# Designing a minibinder for an Actinomyces DUF6054 family protein

How does a small helical protein grip a surface built from beta strands? On this target, a DUF6054 family protein from Actinomyces, the site mixes greasy valines and isoleucines with serines, threonines and polar backbone groups. A binder has to cover the hydrocarbon while leaving the polar atoms a partner, either water or a group of its own.

The target sequence: MSVYIRSLKGPYDELLPFLTASIVGRSISASEEPSADVSTAAGRVAVRAFERYSWAGSNRVGMTLTAVEDGDAVHVVGITVGGSQAVFMKINTFGEDAFLETLINACAAWESKHGVLPQR

The starting binder, 72 residues long: MTKEEKQFKENTKQVKKAMHQSDHLKVQLAIALSVLKELGVNIDESLAVFDQASKEYDAEMIAAGKIPPKNN

This is the structural model for those sequences.
């Protein structure tokens, strides 16, 4: 299990489709995944779950994206499903890292166009 | 019902529906909310929605015989 978190400039309505398209566009085997859209007084929350099969084997790799609107910022959390069953396959950890890197790279591309929020 | 109560019920319904469609969503969302809380993001209402959706999801899974009843 790996966790990635990044706070990005909005708008939420543009960032969310950009991230989901970047994640799904990497895999032909990606199915339509569960989603939730939540509206709170503090902002909107999106939850998207993704699943990808490794083409080198029968390994499942999952990732959950959580995006939280906070004024002009959007907080993004990506969490992959880490598998202790990797012992027999030896190649499934590659699929897990590649899945998370898709999100990391999408966030970096977004920041290149829209600027970065202050870190630390 | 108030506007806020209607929105809370709708939010709960959305999250619960997603939990039924994904085996890992409940655990992964709990982790995501915990991380966001540690960062100081205001997620109090989102946590309340998650807690209510989790209770309803667990009750429905128990009633369907898909998970065991809570240990007393």
């Amino acid at each position: 299990m790996s966790v990635y978190i990044r706070s990005l400039k909005g708008p939420y309505d543009e960032l969310l489709p950009f991230l989901t398209a970047s994640i799904v566009g990497r895999s032909i085997s990606a199915s339509e995944e569960p989603s939730a859209d939540v509206s709170t007084a503090a902002g909107r929350v999106a939850v998207r779950a993704f699943e990808r099969y490794s083409w080198a084997g029968s390994n499942r790799v999952g990732m959950t994206l959580t995006a939280v609107e906070d004024g002009d910022a959007v907080h993004v959390v990506g969490i992959t499903v880490g598998g202790s069953q990797a012992v027999f396959m030896k190649i499934n950890t590659f699929g897990e890292d590649a899945f998370l890197e898709t999100l990391i790279n999408a966030c970096a591309a977004w920041e290149s166009k829209h600027g970065v929020l202050p870190q630390r | 019902m108030t506007k806020e109560e209607k929105q809370f019920k709708e939010n709960t319904k959305q999250v619960k529906k997603a939990m039924h469609q994904s085996d890992h969503l409940k655990v992964q969302l709990a982790i995501a909310l915990s991380v966001l809380k540690e960062l100081g993001v205001n997620i109090d209402e989102s946590l309340a929605v998650f807690d209510q959706a989790s209770k309803e999801y667990d009750a429905e899974m128990i009633a369907a015989g898909k998970i065991p009843p809570k240990n007393n």

All the structures and effects described here come from computed models assessed at the interface, and none is measured.

At the start, the binder's first helix runs along target residues Pro34 to Ser39. Its second lies across the strands, meeting the target's Ile5, Val47, Thr64, Thr66, Val77 and Ile79, and its third reaches the target's Thr40 and Ala41. Each round makes substitutions in the best binder so far, called the reference, and is compared with it.

1. Imagine a binder that differs from the starting design only by A32Y. How does its affinity compare? It is predicted to be far lower. The binder's Ala32, in helix 2, rests against the target's Thr66 and Val77, and with tyrosine there is no reliable binding pose. The ring probably needs more room than the gap between helix and strands allows.

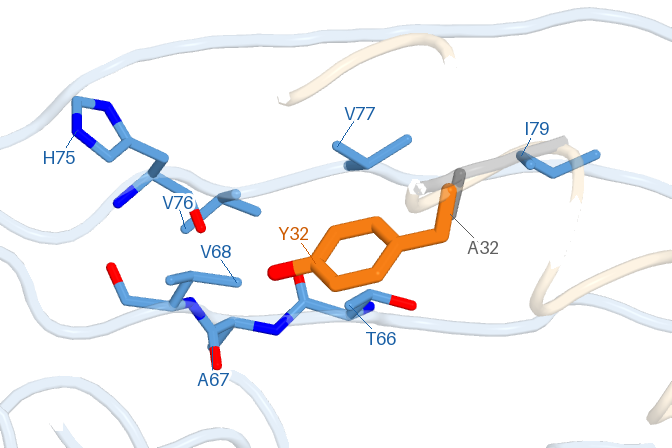
A32Y laid onto the earlier pose near target Thr66 and Val77, with the old side chain gray, the new one orange and target residues blue. Each close-up shows one of several predicted models, with close polar atoms joined by dashes; the text goes by what most predictions agree on, which may be fewer bonds.

2. Would N11M/L29M make this binder worse or better? Worse, by prediction. Asn11 in helix 1 touches the target's Val38 and hydrogen bonds to the backbone of its Ser39, while Leu29 in helix 2 meets target Val47. The variant cannot be placed with confidence. Methionine cannot reproduce the amide's hydrogen bonding, but either substitution could be responsible.

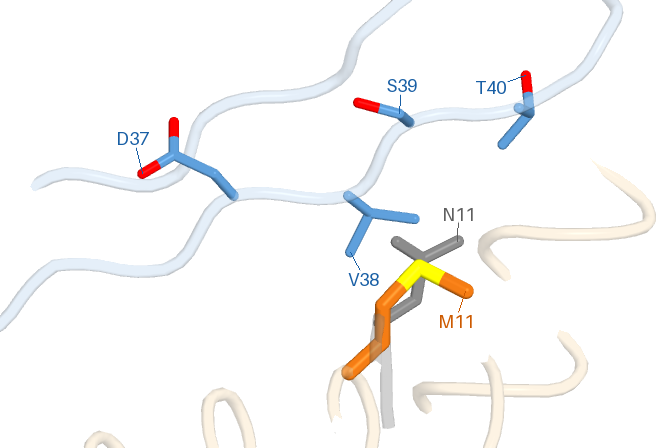
N11M beside target Asp37, Val38, Ser39 and Thr40.

3. Judge the Q7R/N11T variant: does binding drop? Yes, predicted binding drops steeply. In the reference, both helix 1 residues contact the target's Ser39; in the variant, the docking becomes uncertain. Threonine may be too short to reach the target backbone, or arginine may fit poorly, and this round cannot separate the two.

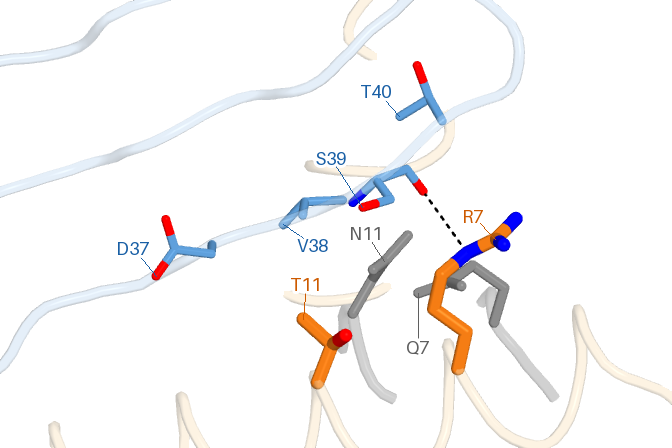
Q7R/N11T along target residues Asp37 to Thr40.

4. Is Q7T likely to harm binding? No, it is predicted to help greatly, and the variant becomes the reference. The binder's Gln7 lies against target Ser39, which the shorter Thr7 only grazes. Less contact does not explain such a gain, though there may be a benefit in no longer confining a long, flexible polar side chain.

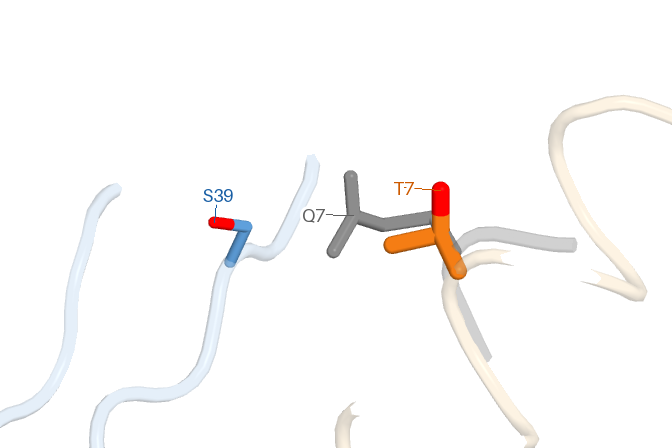
Q7T next to target Ser39.

5. Does S46A reduce binding? No, it increases computed binding, and Ala46 joins Thr7 in the reference. Serine and alanine at this helix 3 position both just brush the target's Thr40 and Val45. With contacts unchanged, plausible reasons are alanine's stronger preference for a helix and the removal of a hydroxyl near a greasy valine.

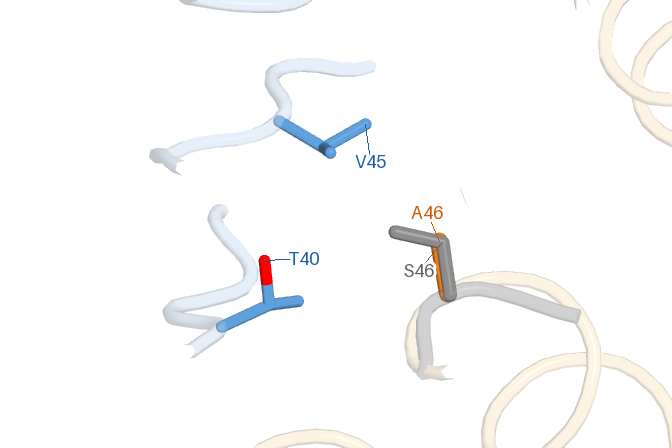
S46A near target Thr40 and Val45.

6. Suppose the only change to this reference is N11L/A32G. Where does affinity end up? Far lower in the model, which finds no dependable pose. Leucine cannot supply a side-chain hydrogen bond to the backbone of target Ser39. Glycine removes the methyl group that meets target Thr66 and Val77, and it tends to loosen helices. Either loss could matter.

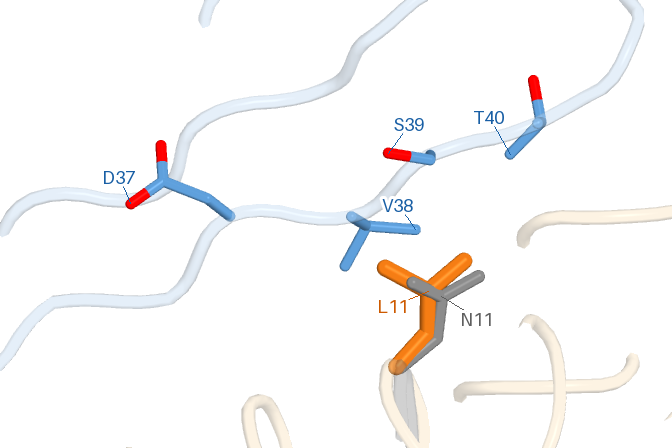
N11L laid onto the earlier pose beside target Val38 and Ser39.

7. Hypothetically, would Q21E/I43V weaken binding or strengthen it? Neither, as computed, so the reference stays. At the end of helix 1, Glu21 leans on target Pro34 as glutamine does, and the binder's loop residue 43 still skims target Val68. The binder's Gln28 gains a hydrogen bond to the backbone of target Thr64, with no net benefit.

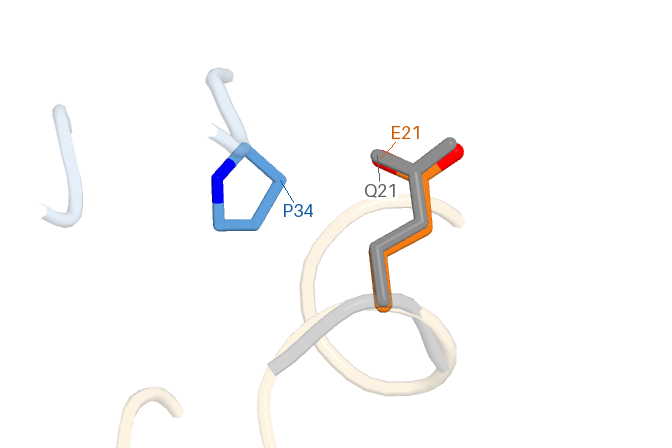
Q21E beside target Pro34.

8. Consider Q21M/S22M: does binding fall? Yes, it is predicted to fall sharply, and no convincing complex emerges. The binder's Gln21 and Ser22 both touch target Pro34 where helix 1 turns into a loop. Long greasy side chains may suit this turn less well than polar ones, although neither is tested alone.

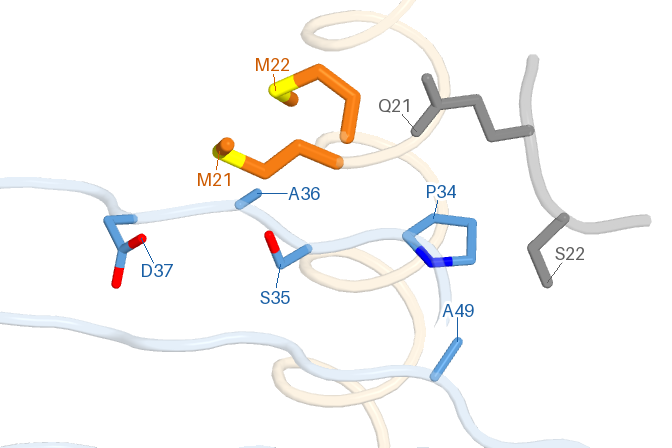
Q21M/S22M laid onto the earlier pose near target Pro34, Ser35 and Ala36.

9. Is L36W likely to be harmful? Yes, modelled binding is weaker, and the variant is set aside. Leu36 in helix 2 contacts the target's Val68, His75 and Val77. Tryptophan keeps these and adds target Ile5 and Val76, while the binder's Gln14 gains a hydrogen bond to the backbone of target Asp37. The added contacts do not account for the loss; fitting the large ring may cause strain.

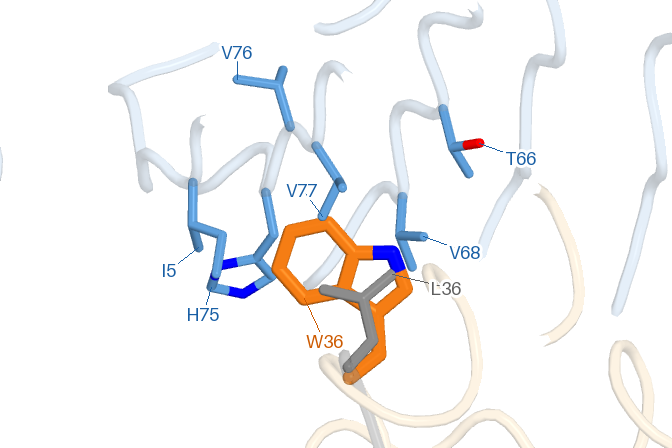
L36W among target Ile5, Val68, His75, Val76 and Val77.

10. Does E45I reduce binding? Yes, the predicted reduction is large. Glu45 in helix 3 sits against target Thr40 and hydrogen bonds to the backbone of target Ala41. Isoleucine keeps the Thr40 contact, but the bond disappears and the binder shifts. A branched hydrocarbon seems a poor match for this polar edge of the site.

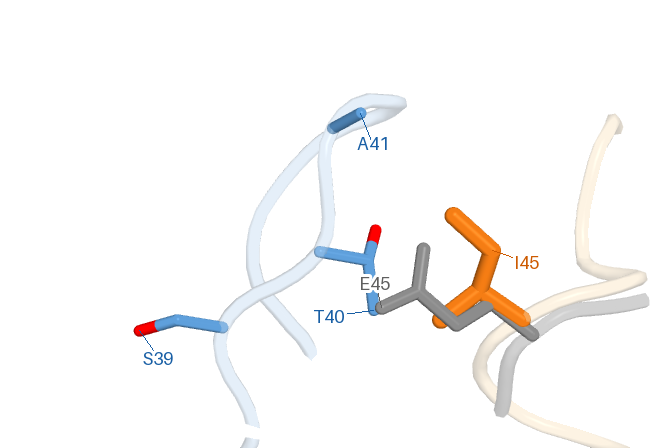
E45I beside target Ser39, Thr40 and Ala41.

11. Picture the reference carrying L39D/E45K. How does its affinity compare? It is predicted to be roughly unchanged, and neither substitution is kept. Residue 39 in helix 2 only grazes target Ile5, as leucine or aspartate. Lys45 still meets target Thr40 without bonding to Ala41, and the binder's Asn42 loses contact with target Ala42. The Ala41 bond thus appears dispensable in this pairing, though Asp39 might be offsetting a cost.

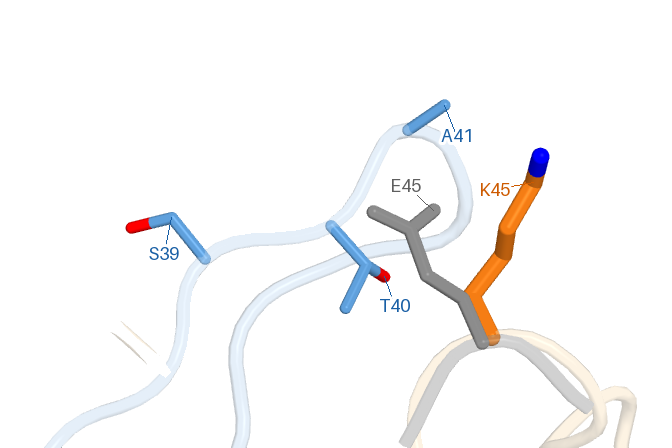
E45K beside target Ser39, Thr40 and Ala41.

12. Would A32L make for a worse binder or a better one? Much worse, the prediction says, with no trustworthy pose. Leucine is hydrophobic and comfortable in a helix, like the binder's Ala32, but considerably bigger. That points to limited space over the target's Thr66 and Val77, as tyrosine does in round 1.

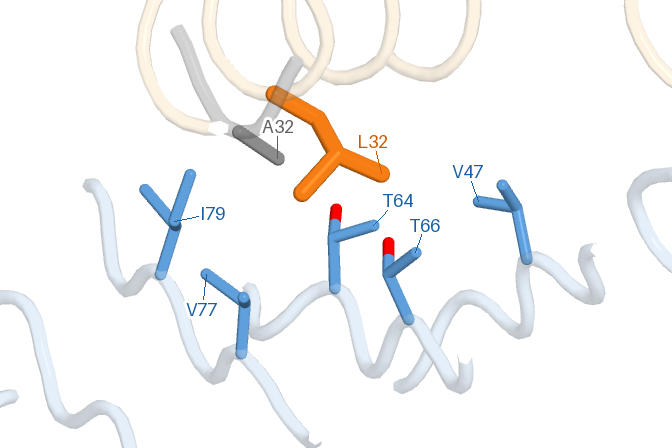
A32L facing target Thr64, Thr66, Val77 and Ile79.

13. Weigh up A46R: does binding drop? Yes, computed binding drops a long way, and the binder's placement becomes uncertain. Its Ala46 hardly reaches target Thr40 and Val45, but light contact need not mean spare room. A long, charged arginine may crowd that surface or be cut off from water.

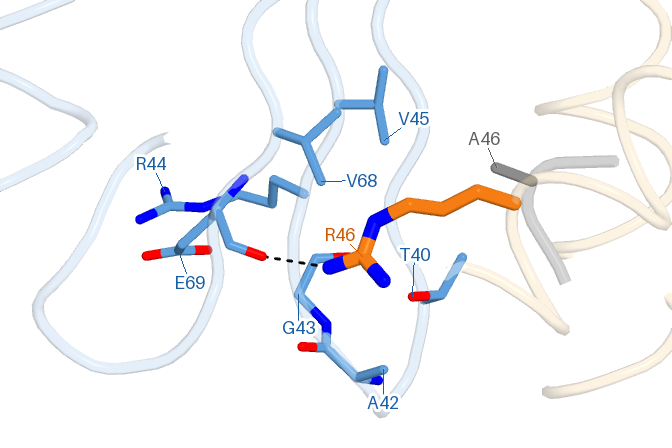
A46R near target Thr40, Arg44, Val45 and Val68.

14. Is A18N likely to hurt binding? Yes, weaker binding is expected. Ala18 in helix 1 lightly touches the target's Pro34, Ser35 and Ala36. Asparagine presses closer and hydrogen bonds to the Ser35 backbone, but the binder's Ser22 loses target Pro34 and its Leu25 loses target Val47. The larger residue may be propping its neighbours away from the surface.

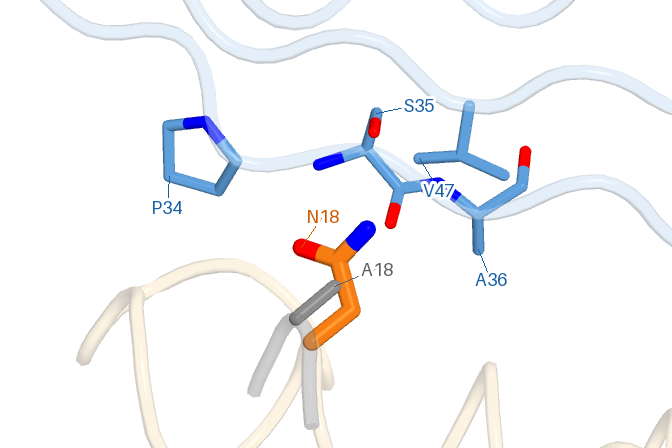
A18N with target Pro34, Ser35, Ala36 and Val47.

15. Does L36N/E45H weaken binding? Yes, greatly in the model, and the binder adopts a different pose. Its residue 36 leaves target Val68, His75 and Val77 to hydrogen bond with Thr64 and Thr66. Its residue 45 leaves target Thr40 and Ala41 for Met1. Giving up a hydrophobic contact and a polar one together probably unseats the original arrangement.

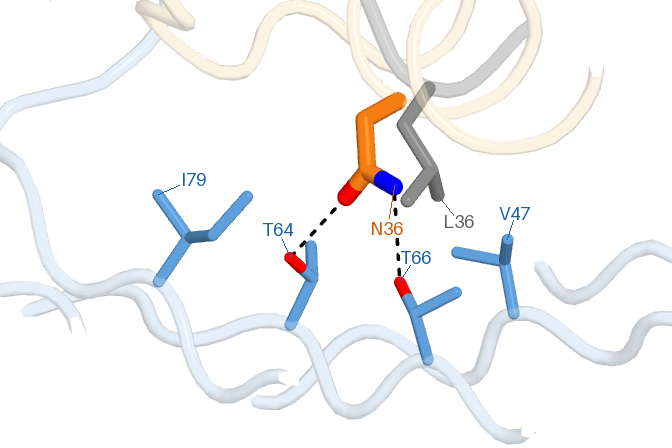
L36N near target Val47, Thr64, Thr66 and Ile79, with the old binder laid onto the new pose.

16. Imagine E45R as the sole difference from the reference. What happens to affinity? It is predicted to be far lower, with no pose reliable enough to read. Arginine reverses the charge of the binder residue that meets target Thr40 and Ala41. Yet lysine is tolerated alongside L39D, so the cause may be arginine's broader tip or the absence of that second substitution.

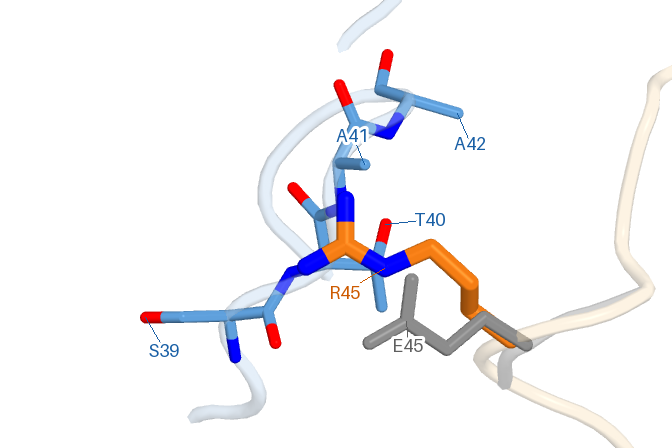
E45R laid onto the earlier pose near target Thr40, Ala41 and Ala42.

17. Would A32R leave binding worse or better? Far worse, as modelled. Arg32 hydrogen bonds to target Thr66 and touches Thr64, giving up alanine's contact with Val77. Despite some gains elsewhere, the binder's His24 loses target Val81, its Gln14 loses target Ala36, and its Gln28 loses a bond to the backbone of target Ile79. Again, bulk here seems to disturb the wider fit.

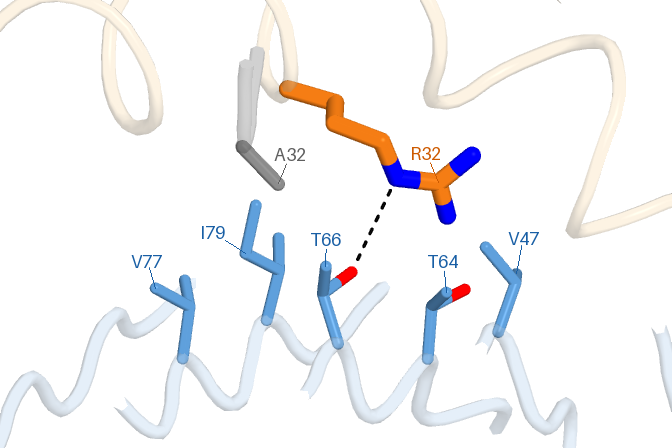
A32R facing target Thr64, Thr66, Val77 and Ile79.

18. Judge N11H: does binding decline? No, predicted binding holds steady, and the reference keeps Asn11. Histidine preserves the contact with target Val38 and the hydrogen bond to the backbone of Ser39, and also rests against that serine. Its ring nitrogens can plausibly do the amide's job, unlike the hydrophobic side chains tried here earlier.

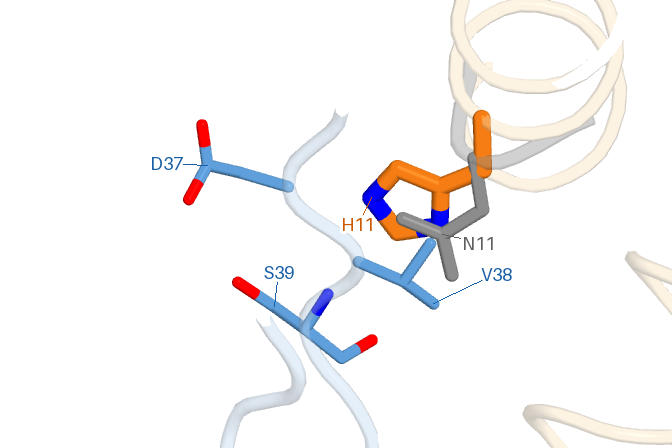
N11H beside target Asp37, Val38 and Ser39.

19. Is L36W/L39K likely to harm binding? No, it is predicted to help, and both substitutions are kept. Trp36 gives up target Val68, retains His75 and Val77, and adds Ile5, Arg6 and Val76. Where Leu39 skims target Ile5, Lys39 lies against the target's last residue, Arg120, with hydrogen bonds involving the backbone of each. Since L36W alone does worse, lysine appears to tip the balance, perhaps by pairing its positive charge with the chain's terminal carboxylate. Whether it needs the tryptophan is untested.

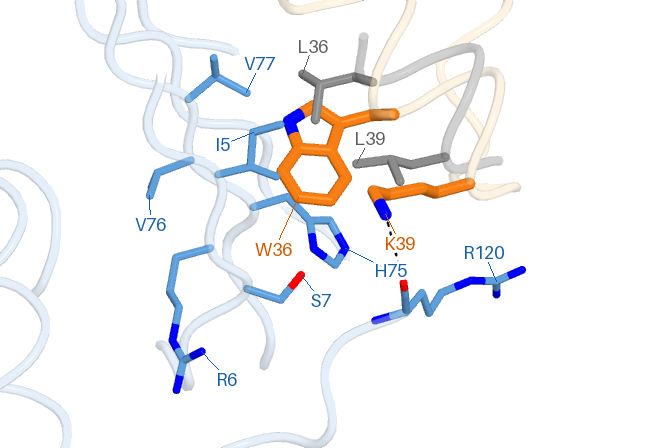
L36W/L39K with target Ile5, Arg6, His75, Val77 and Arg120.

The best design overall carries Q7T/L36W/L39K/S46A. Its interface is modelled with confidence, and it is predicted to bind far better than the starting binder.

Its sequence: MTKEEKTFKENTKQVKKAMHQSDHLKVQLAIALSVWKEKGVNIDEALAVFDQASKEYDAEMIAAGKIPPKNN

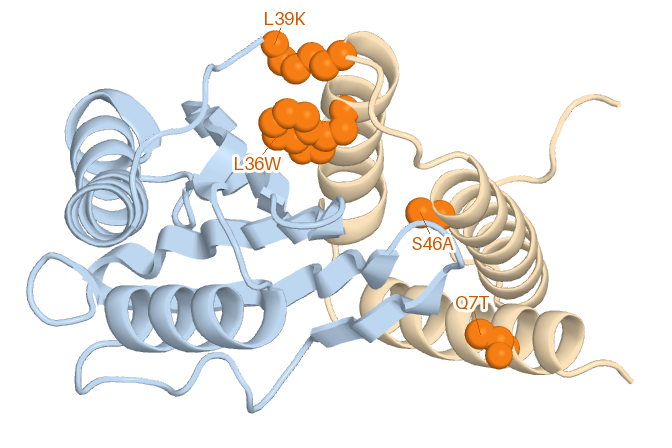
The final complex, with the target pale blue, the binder pale orange and the side chains changed by Q7T/L36W/L39K/S46A as orange spheres.

So what does this target want? The predictions favor a helix lying close across its strands. The binder's Leu25 and Leu29 cover target Val47, Ile31 meets target Ile79, and Val35 and Trp36 cover target Ile5 and Val77. Amid these greasy contacts, the binder's Gln28 offers target Thr64 a hydrogen bond. Position 32 is best left as alanine, since every larger residue tried there fares far worse.

Around that core, the predictions favor polar side chains that reach the target's backbone: asparagine or histidine at binder position 11 for Ser39, glutamine at 14 for Asp37, and glutamate at 45 for Ala41. Lysine at 39 adds a link to target Arg120, and tryptophan at 36 is favored only in its company. Where the binder makes light contact, smaller residues do best, with threonine at 7 and alanine at 18 and 46.

The models argue against bulk at binder positions 18, 32 and 46, isoleucine or arginine at 45, and paired methionines at 21 and 22. They also caution against judging a substitution by its new contacts alone, because a side chain can touch more of this target while the predicted binding of the whole design weakens.